Side-chain replacements in a minibinder against a Pseudomonas DUF7079 family protein

The binder covers a mostly helical surface of a DUF7079 family protein from Pseudomonas, where aromatic and aliphatic side chains lie alongside glycines and a few polar residues. The starting design has 64 residues and meets this surface with three helices and a loop.

Target sequence: MMKSKNSPDGQLDKAPLWIALSDMFVDSETNYACIARVARNYPLPDVEFALFERVAPVCIGNMFSPVPPIWGGFHEKQLVADIEAYSRQRSRQGVLGRMGSFLFGRFIRLYCFHMWVDLRKAINAPGN

Starting binder sequence: MLRELYEELRRRFEEAGEEEAARALELMYRFATSPPASEEERERQEEMREFMLEYLIEALRALA

The two are predicted to dock like this:
Amino acid sequence: MMKSKNSPDGQLDKAPLWIALSDMFVDSETNYACIARVARNYPLPDVEFALFERVAPVCIGNMFSPVPPIWGGFHEKQLVADIEAYSRQRSRQGVLGRMGSFLFGRFIRLYCFHMWVDLRKAINAPGN
Amino acid sequence: MLRELYEELRRRFEEAGEEEAARALELMYRFATSPPASEEERERQEEMREFMLEYLIEALRALA
């Protein structure tokens, strides 16, 4: 039985979505069908936001490591904690920090757009 | 020219205590200047270098 656990202050718990999306950033082939099965439980705009504004900023550095520390999957509790910390830090940024985040956000969109296209295809594919 | 502008903006982020912005800029620069693994990656790297050049010029003008 798959349960969606809502926080007192929010809607659906986003941790399962973040964990699933993080599989795009490990040193192994991405199984978009598996990710899509989780992602279908969330509104598409929320999936897009989670990918580009939460998961990718935290996880994308793994793809550029000469010796990727993560090849079998991100540690779930640490991933969630890192995304929550990223969120808090981003909300406290000064003007220079916001300039940096704007640039990084554009980089993420350029680099990851094809991953988003593939995920959308999997979400819409038969066998849902 | 890209390297010089990158180094200057990174220095400004570091001096202002914006360590995460500096790290993000370094990641982008490393991607943009790494040997490509494929022709598709080379094209993305060229696009990223062009975007970064435009952005770095504007950002440094805004900080002047």

All structures here are computational predictions, and every outcome is calculated from the modelled interface rather than measured. Each candidate makes one replacement in the best design so far and is compared with that design.

1. Ala59Gly is predicted to leave the stability of the complex about unchanged. Alanine at this position in binder helix 3 only grazes target Met99, as does glycine, so the methyl group seems to add little. Binder Phe13 gains contact with that methionine, but the replacement is not kept.

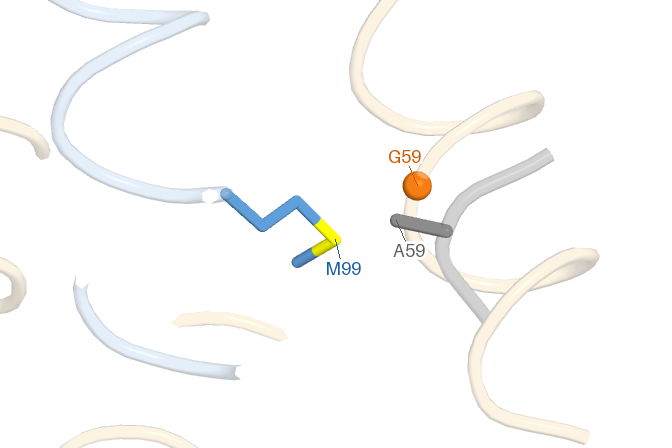
Ala59Gly is shown beside target Met99, with the old side chain in gray, the new one in orange and the target in blue. These views use one predicted model apiece and draw its polar contacts as dashes; the text counts only contacts that most of the models share.

2. With Met48Arg, the binder is predicted to hold the target less tightly. Methionine in helix 3 rests against target Phe107 and Leu110, whereas arginine cannot be placed reliably. A charged group probably suits this nonpolar patch poorly, and methionine stays.

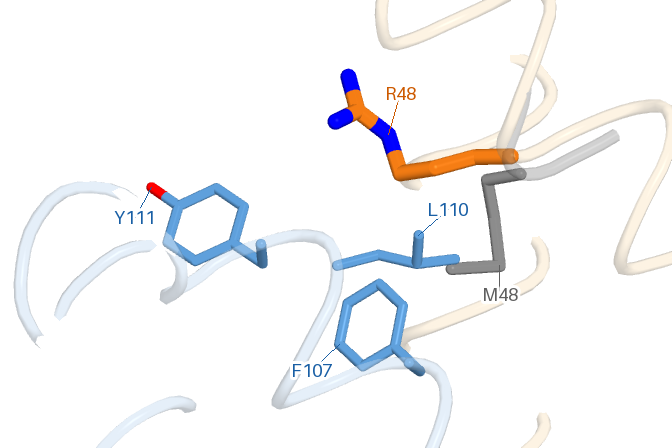
Met48Arg is shown with target Phe107, Leu110 and Tyr111.

3. Leu25Val is expected to leave binding much as it is. Leucine in helix 2 brushes target Leu103, and the shorter valine has no consistent contact. Binder Arg44 gains contact with target Tyr111, while binder Tyr55 loses its hydrogen bond to the backbone of target Met99. These shifts may offset each other, and leucine is retained.

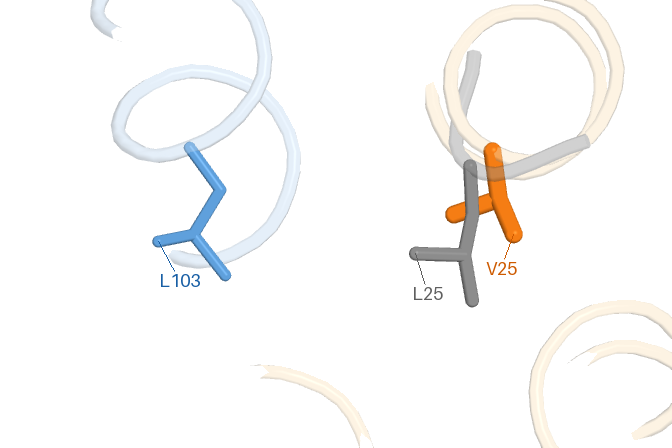
Leu25Val is shown with target Leu103.

4. Tyr55Phe makes little difference to the computed stability of the complex. Removing the hydroxyl from this helix 3 residue eliminates the hydrogen bond to target Met99, but the ring now lies against that residue and still meets target Phe102 and Leu103. Ring packing therefore seems sufficient here, although the design keeps tyrosine.

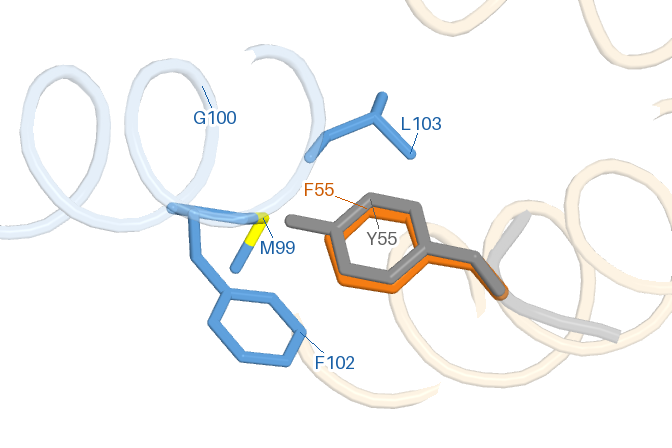
Tyr55Phe is shown with target Met99, Gly100, Phe102 and Leu103.

5. With Glu20Gln, the modelled binder grips the target more tightly. Glutamate in helix 2 contacts target Gln89, and glutamine extends this contact to target Tyr86. A neutral amide may be easier than a carboxylate to shield from water against these side chains. This candidate becomes the best design so far.

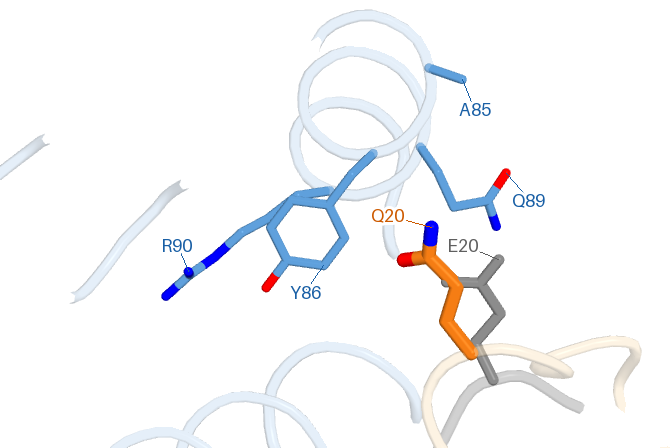
Glu20Gln is shown with target Ala85, Tyr86, Gln89 and Arg90.

6. Glu18Ser is expected to weaken binding. Glutamate in the binder loop lies against target Gly97, while serine only skims target Leu96. Serine is probably too short to cover the same surface, and glutamate stays.

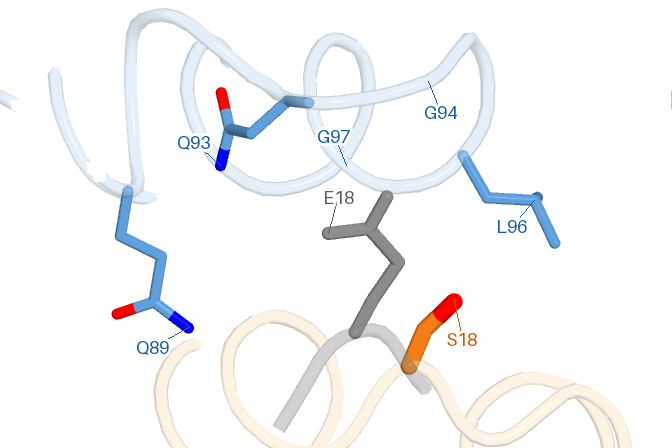
Glu18Ser is shown with target Gln93, Leu96 and Gly97.

7. Phe13Tyr destabilizes the predicted complex and is set aside. Phenylalanine in helix 1 sits against target Leu96 and Gly100, but tyrosine keeps only a marginal contact with the leucine. Binder Glu18 loses target Gly97, and binder Tyr55 loses target Phe102 and its hydrogen bond to target Met99. New contacts, from binder Met48 to target Leu103 and binder Tyr55 to target Gly100, do not compensate. The added hydroxyl may fit poorly enough to shift the surrounding interface.

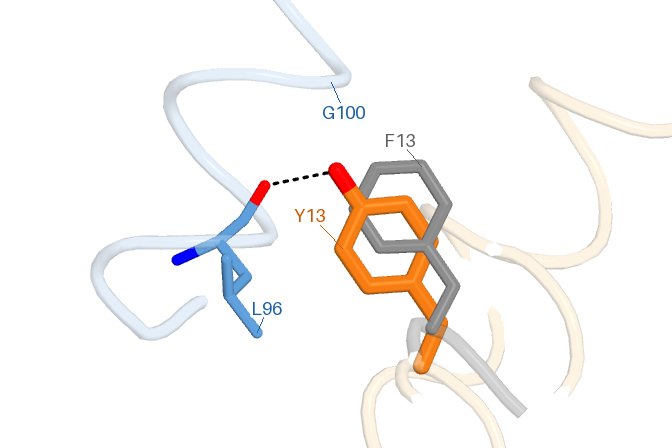
Phe13Tyr is shown with target Leu96 and Gly100.

8. With Ala21Thr, the binder is computed to bind less tightly. Alanine in helix 2 scarcely reaches target Gly100, whereas threonine contacts target Gly97 and Gly100 and hydrogen-bonds to the former's backbone. These added contacts do not explain the result, though a β-branched side chain can be costly within a helix. Alanine is retained.

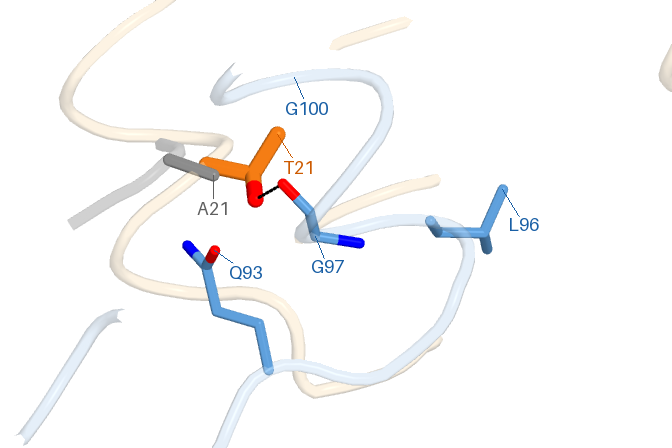
Ala21Thr is shown with target Gln93, Leu96, Gly97 and Gly100.

9. Leu2Ala leaves predicted binding essentially unchanged. Neither side chain at the start of helix 1 makes a lasting contact with the target, which fits the neutral result. The replacement is not carried forward.

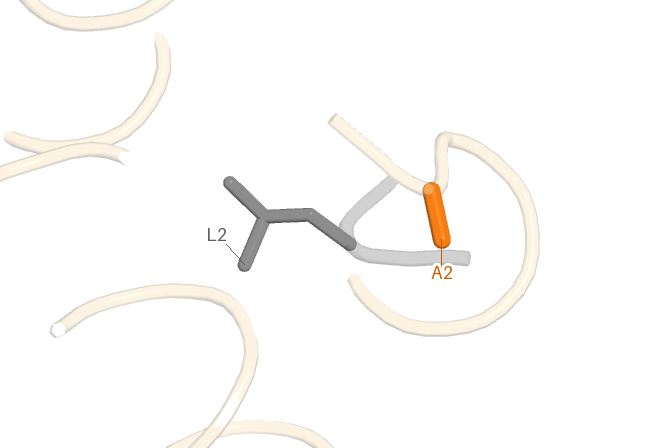
Leu2Ala is shown, with no target residue close enough to be drawn.

10. Gln20Ile leaves the modelled complex about as stable as before. Isoleucine keeps the contacts with target Tyr86 and Gln89 and adds target Arg90 and Gln93, the latter now also touched by binder Glu18. The wider footprint brings no clear benefit, suggesting that neutrality and contact with the tyrosine, which both side chains offer, matter more. Glutamine stays.

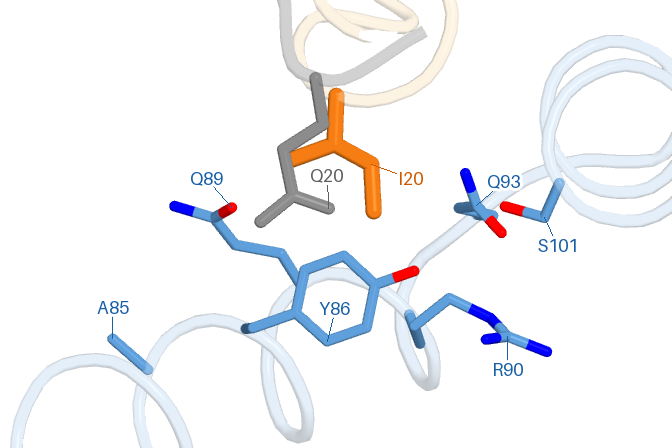
Gln20Ile is shown with target Tyr86, Gln89, Arg90 and Gln93.

11. With Leu9Val, the binder's predicted hold on the target loosens. Neither residue in helix 1 contacts the target consistently, yet binder Tyr55 loses its contact with target Phe102. The effect is probably indirect, perhaps through altered packing between the binder's own helices, and leucine is kept.

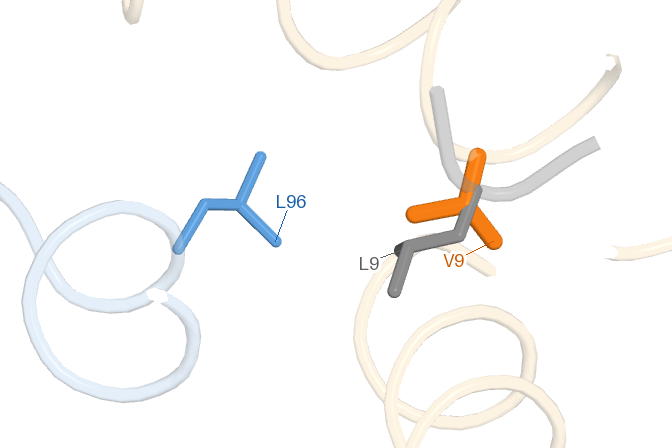
Leu9Val is shown with target Leu96.

12. Ala21Asn is expected to strengthen binding. Asparagine turns alanine's glancing contact with target Gly100 into a firm one and hydrogen-bonds to the backbone of target Gly97. Binder Leu63 gains target Met99, while binder Glu18 and Leu27 lose target Gly97 and Gly61, respectively. Threonine bonds to the same backbone and fares worse, so the advantage may lie in an amide that reaches it without β-branching. This candidate, which also carries Gln20, becomes the best design so far.

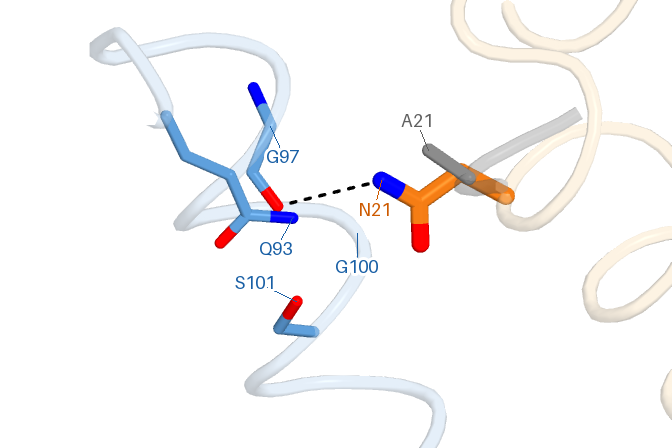
Ala21Asn is shown with target Gln93, Gly97, Gly100 and Ser101.

13. Met48Phe is predicted to stabilize the complex greatly. Phenylalanine preserves methionine's contacts with target Phe107 and Leu110 and also reaches target Leu103, so the broad, rigid ring probably fills this hydrophobic patch more completely. Binder Glu18 regains target Gly97, and binder Asn21 adds a hydrogen bond to the backbone of target Ser101. Phe48 joins Gln20 and Asn21 in the best design so far.

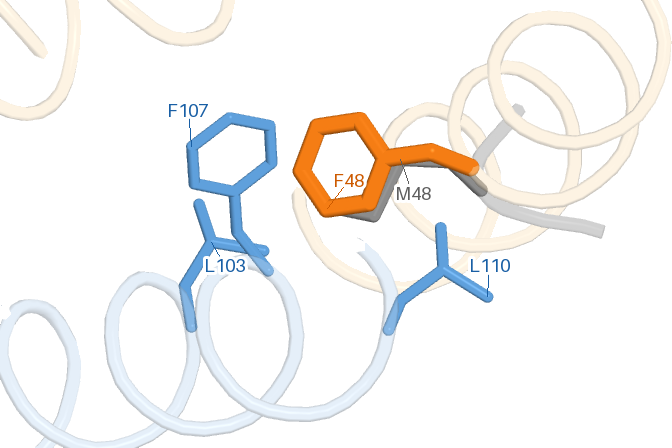
Met48Phe is shown with target Leu103, Phe107 and Leu110.

14. With Phe51Lys, the binder is computed to bind far less tightly, and the replacement is dropped. The ring in helix 3 lies against target Leu103 and Arg106, whereas lysine finds no stable partner. Binder Glu47 and Leu63 also lose target Leu110 and Met99, respectively. The likely causes are lost nonpolar surface and a positive charge placed near the target's arginine.

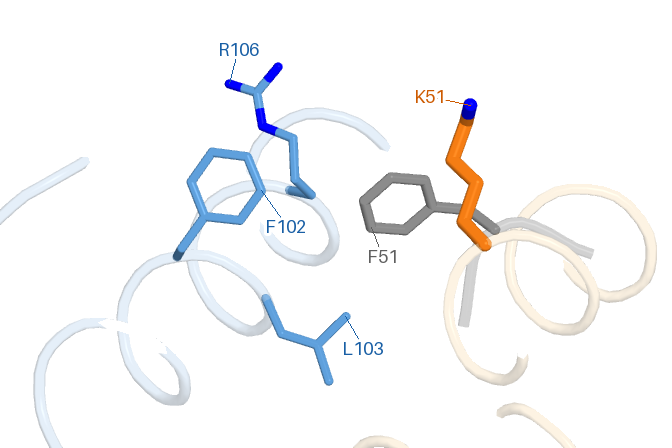
Phe51Lys is shown with target Phe102, Leu103 and Arg106.

15. Phe51Ile weakens predicted binding. Isoleucine still meets target Arg106 but no longer reaches target Leu103, and binder Tyr55 loses target Phe102. Hydrophobicity alone seems insufficient without the ring's length and flat face, so phenylalanine stays.

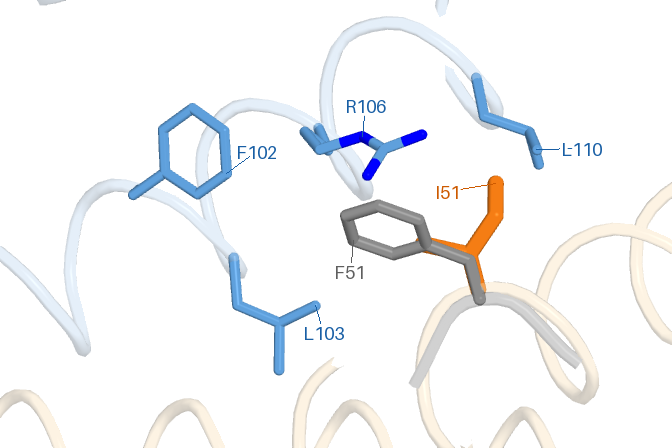
Phe51Ile is shown with target Phe102, Leu103, Arg106 and Leu110.

16. Asn21Asp destabilizes the modelled complex. Asparagine's hydrogen bonds to target Gly97 and Ser101 disappear, leaving only faint contacts with these and nearby residues. Binder Glu18 loses target Gly97, and binder Gln20 loses a hydrogen bond to target Gln89. Aspartate is similar in shape, but its charged side chain cannot donate hydrogen bonds to backbone carbonyls, which plausibly accounts for the decline. Asparagine is retained.

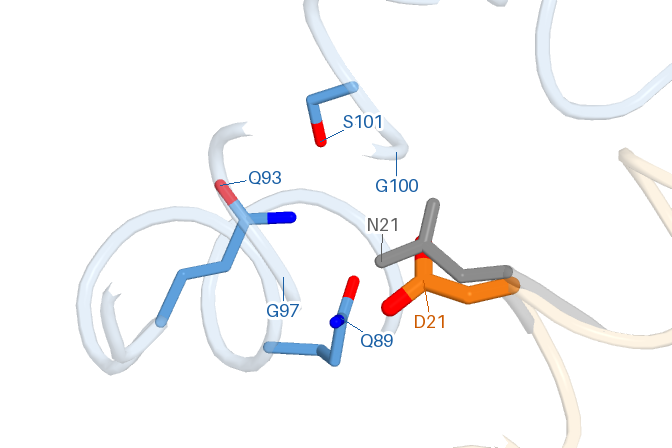
Asn21Asp is shown with target Gln89, Gln93, Gly97, Gly100 and Ser101.

17. With Phe48Arg, the binder is predicted to bind much less tightly. Arginine keeps none of the ring's contacts with target Leu103, Phe107 and Leu110. Binder Glu47 also loses target Leu110, and binder Tyr55 no longer rests against target Met99 or Phe102. As with Met48Arg, the patch appears to disfavor a charged side chain, and phenylalanine stays.

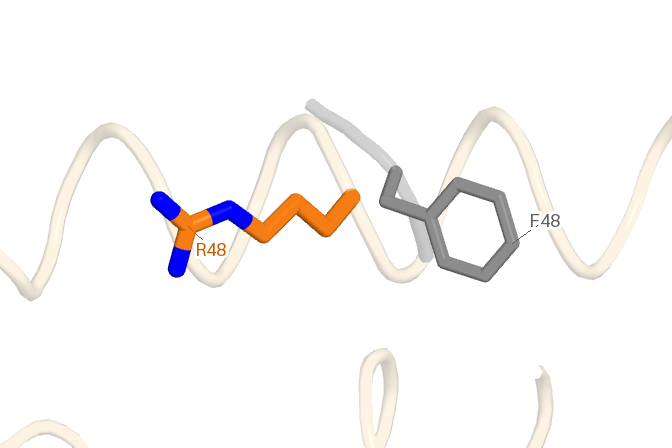
Phe48Arg is shown with the old binder laid onto the new pose and no target residue close enough to be drawn.

The best design overall is candidate 13, which combines Glu20Gln, Ala21Asn and Met48Phe. It is predicted to bind far better than the starting design, and its interface is modelled with confidence.

Final binder sequence: MLRELYEELRRRFEEAGEEQNARALELMYRFATSPPASEEERERQEEFREFMLEYLIEALRALA

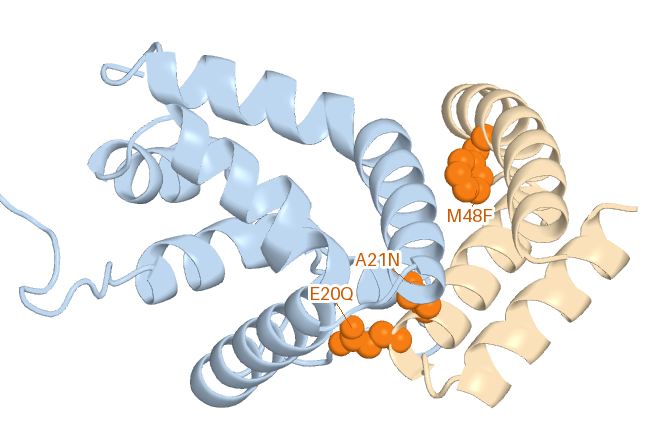
The whole final complex is shown with the target in pale blue, the binder in pale orange and the side chains that differ from the start as orange spheres.

The predictions favor a binder that lays aromatic rings over the target's hydrophobic surface. Phenylalanine is preferred at binder position 48, against target Leu103, Phe107 and Leu110; at position 51, against target Leu103 and Arg106; and at position 13, against target Leu96 and Gly100. Position 55 accepts either tyrosine or phenylalanine. Binder Ala24, Leu27, Met28, Phe31 and Leu63 extend the nonpolar face, and binder Arg44 hydrogen-bonds to target His114, although no candidate tests these positions.

Among the polar contacts, the predictions favor a neutral side chain that reaches target Tyr86 from position 20, and asparagine at position 21 to bond with the backbone of target Gly97 and Ser101. They disfavor arginine at binder position 48, lysine or isoleucine at 51, threonine or aspartate at 21, tyrosine at 13 and serine at 18. Valine at position 9 is also disfavored, even though that position makes no sustained contact with the target.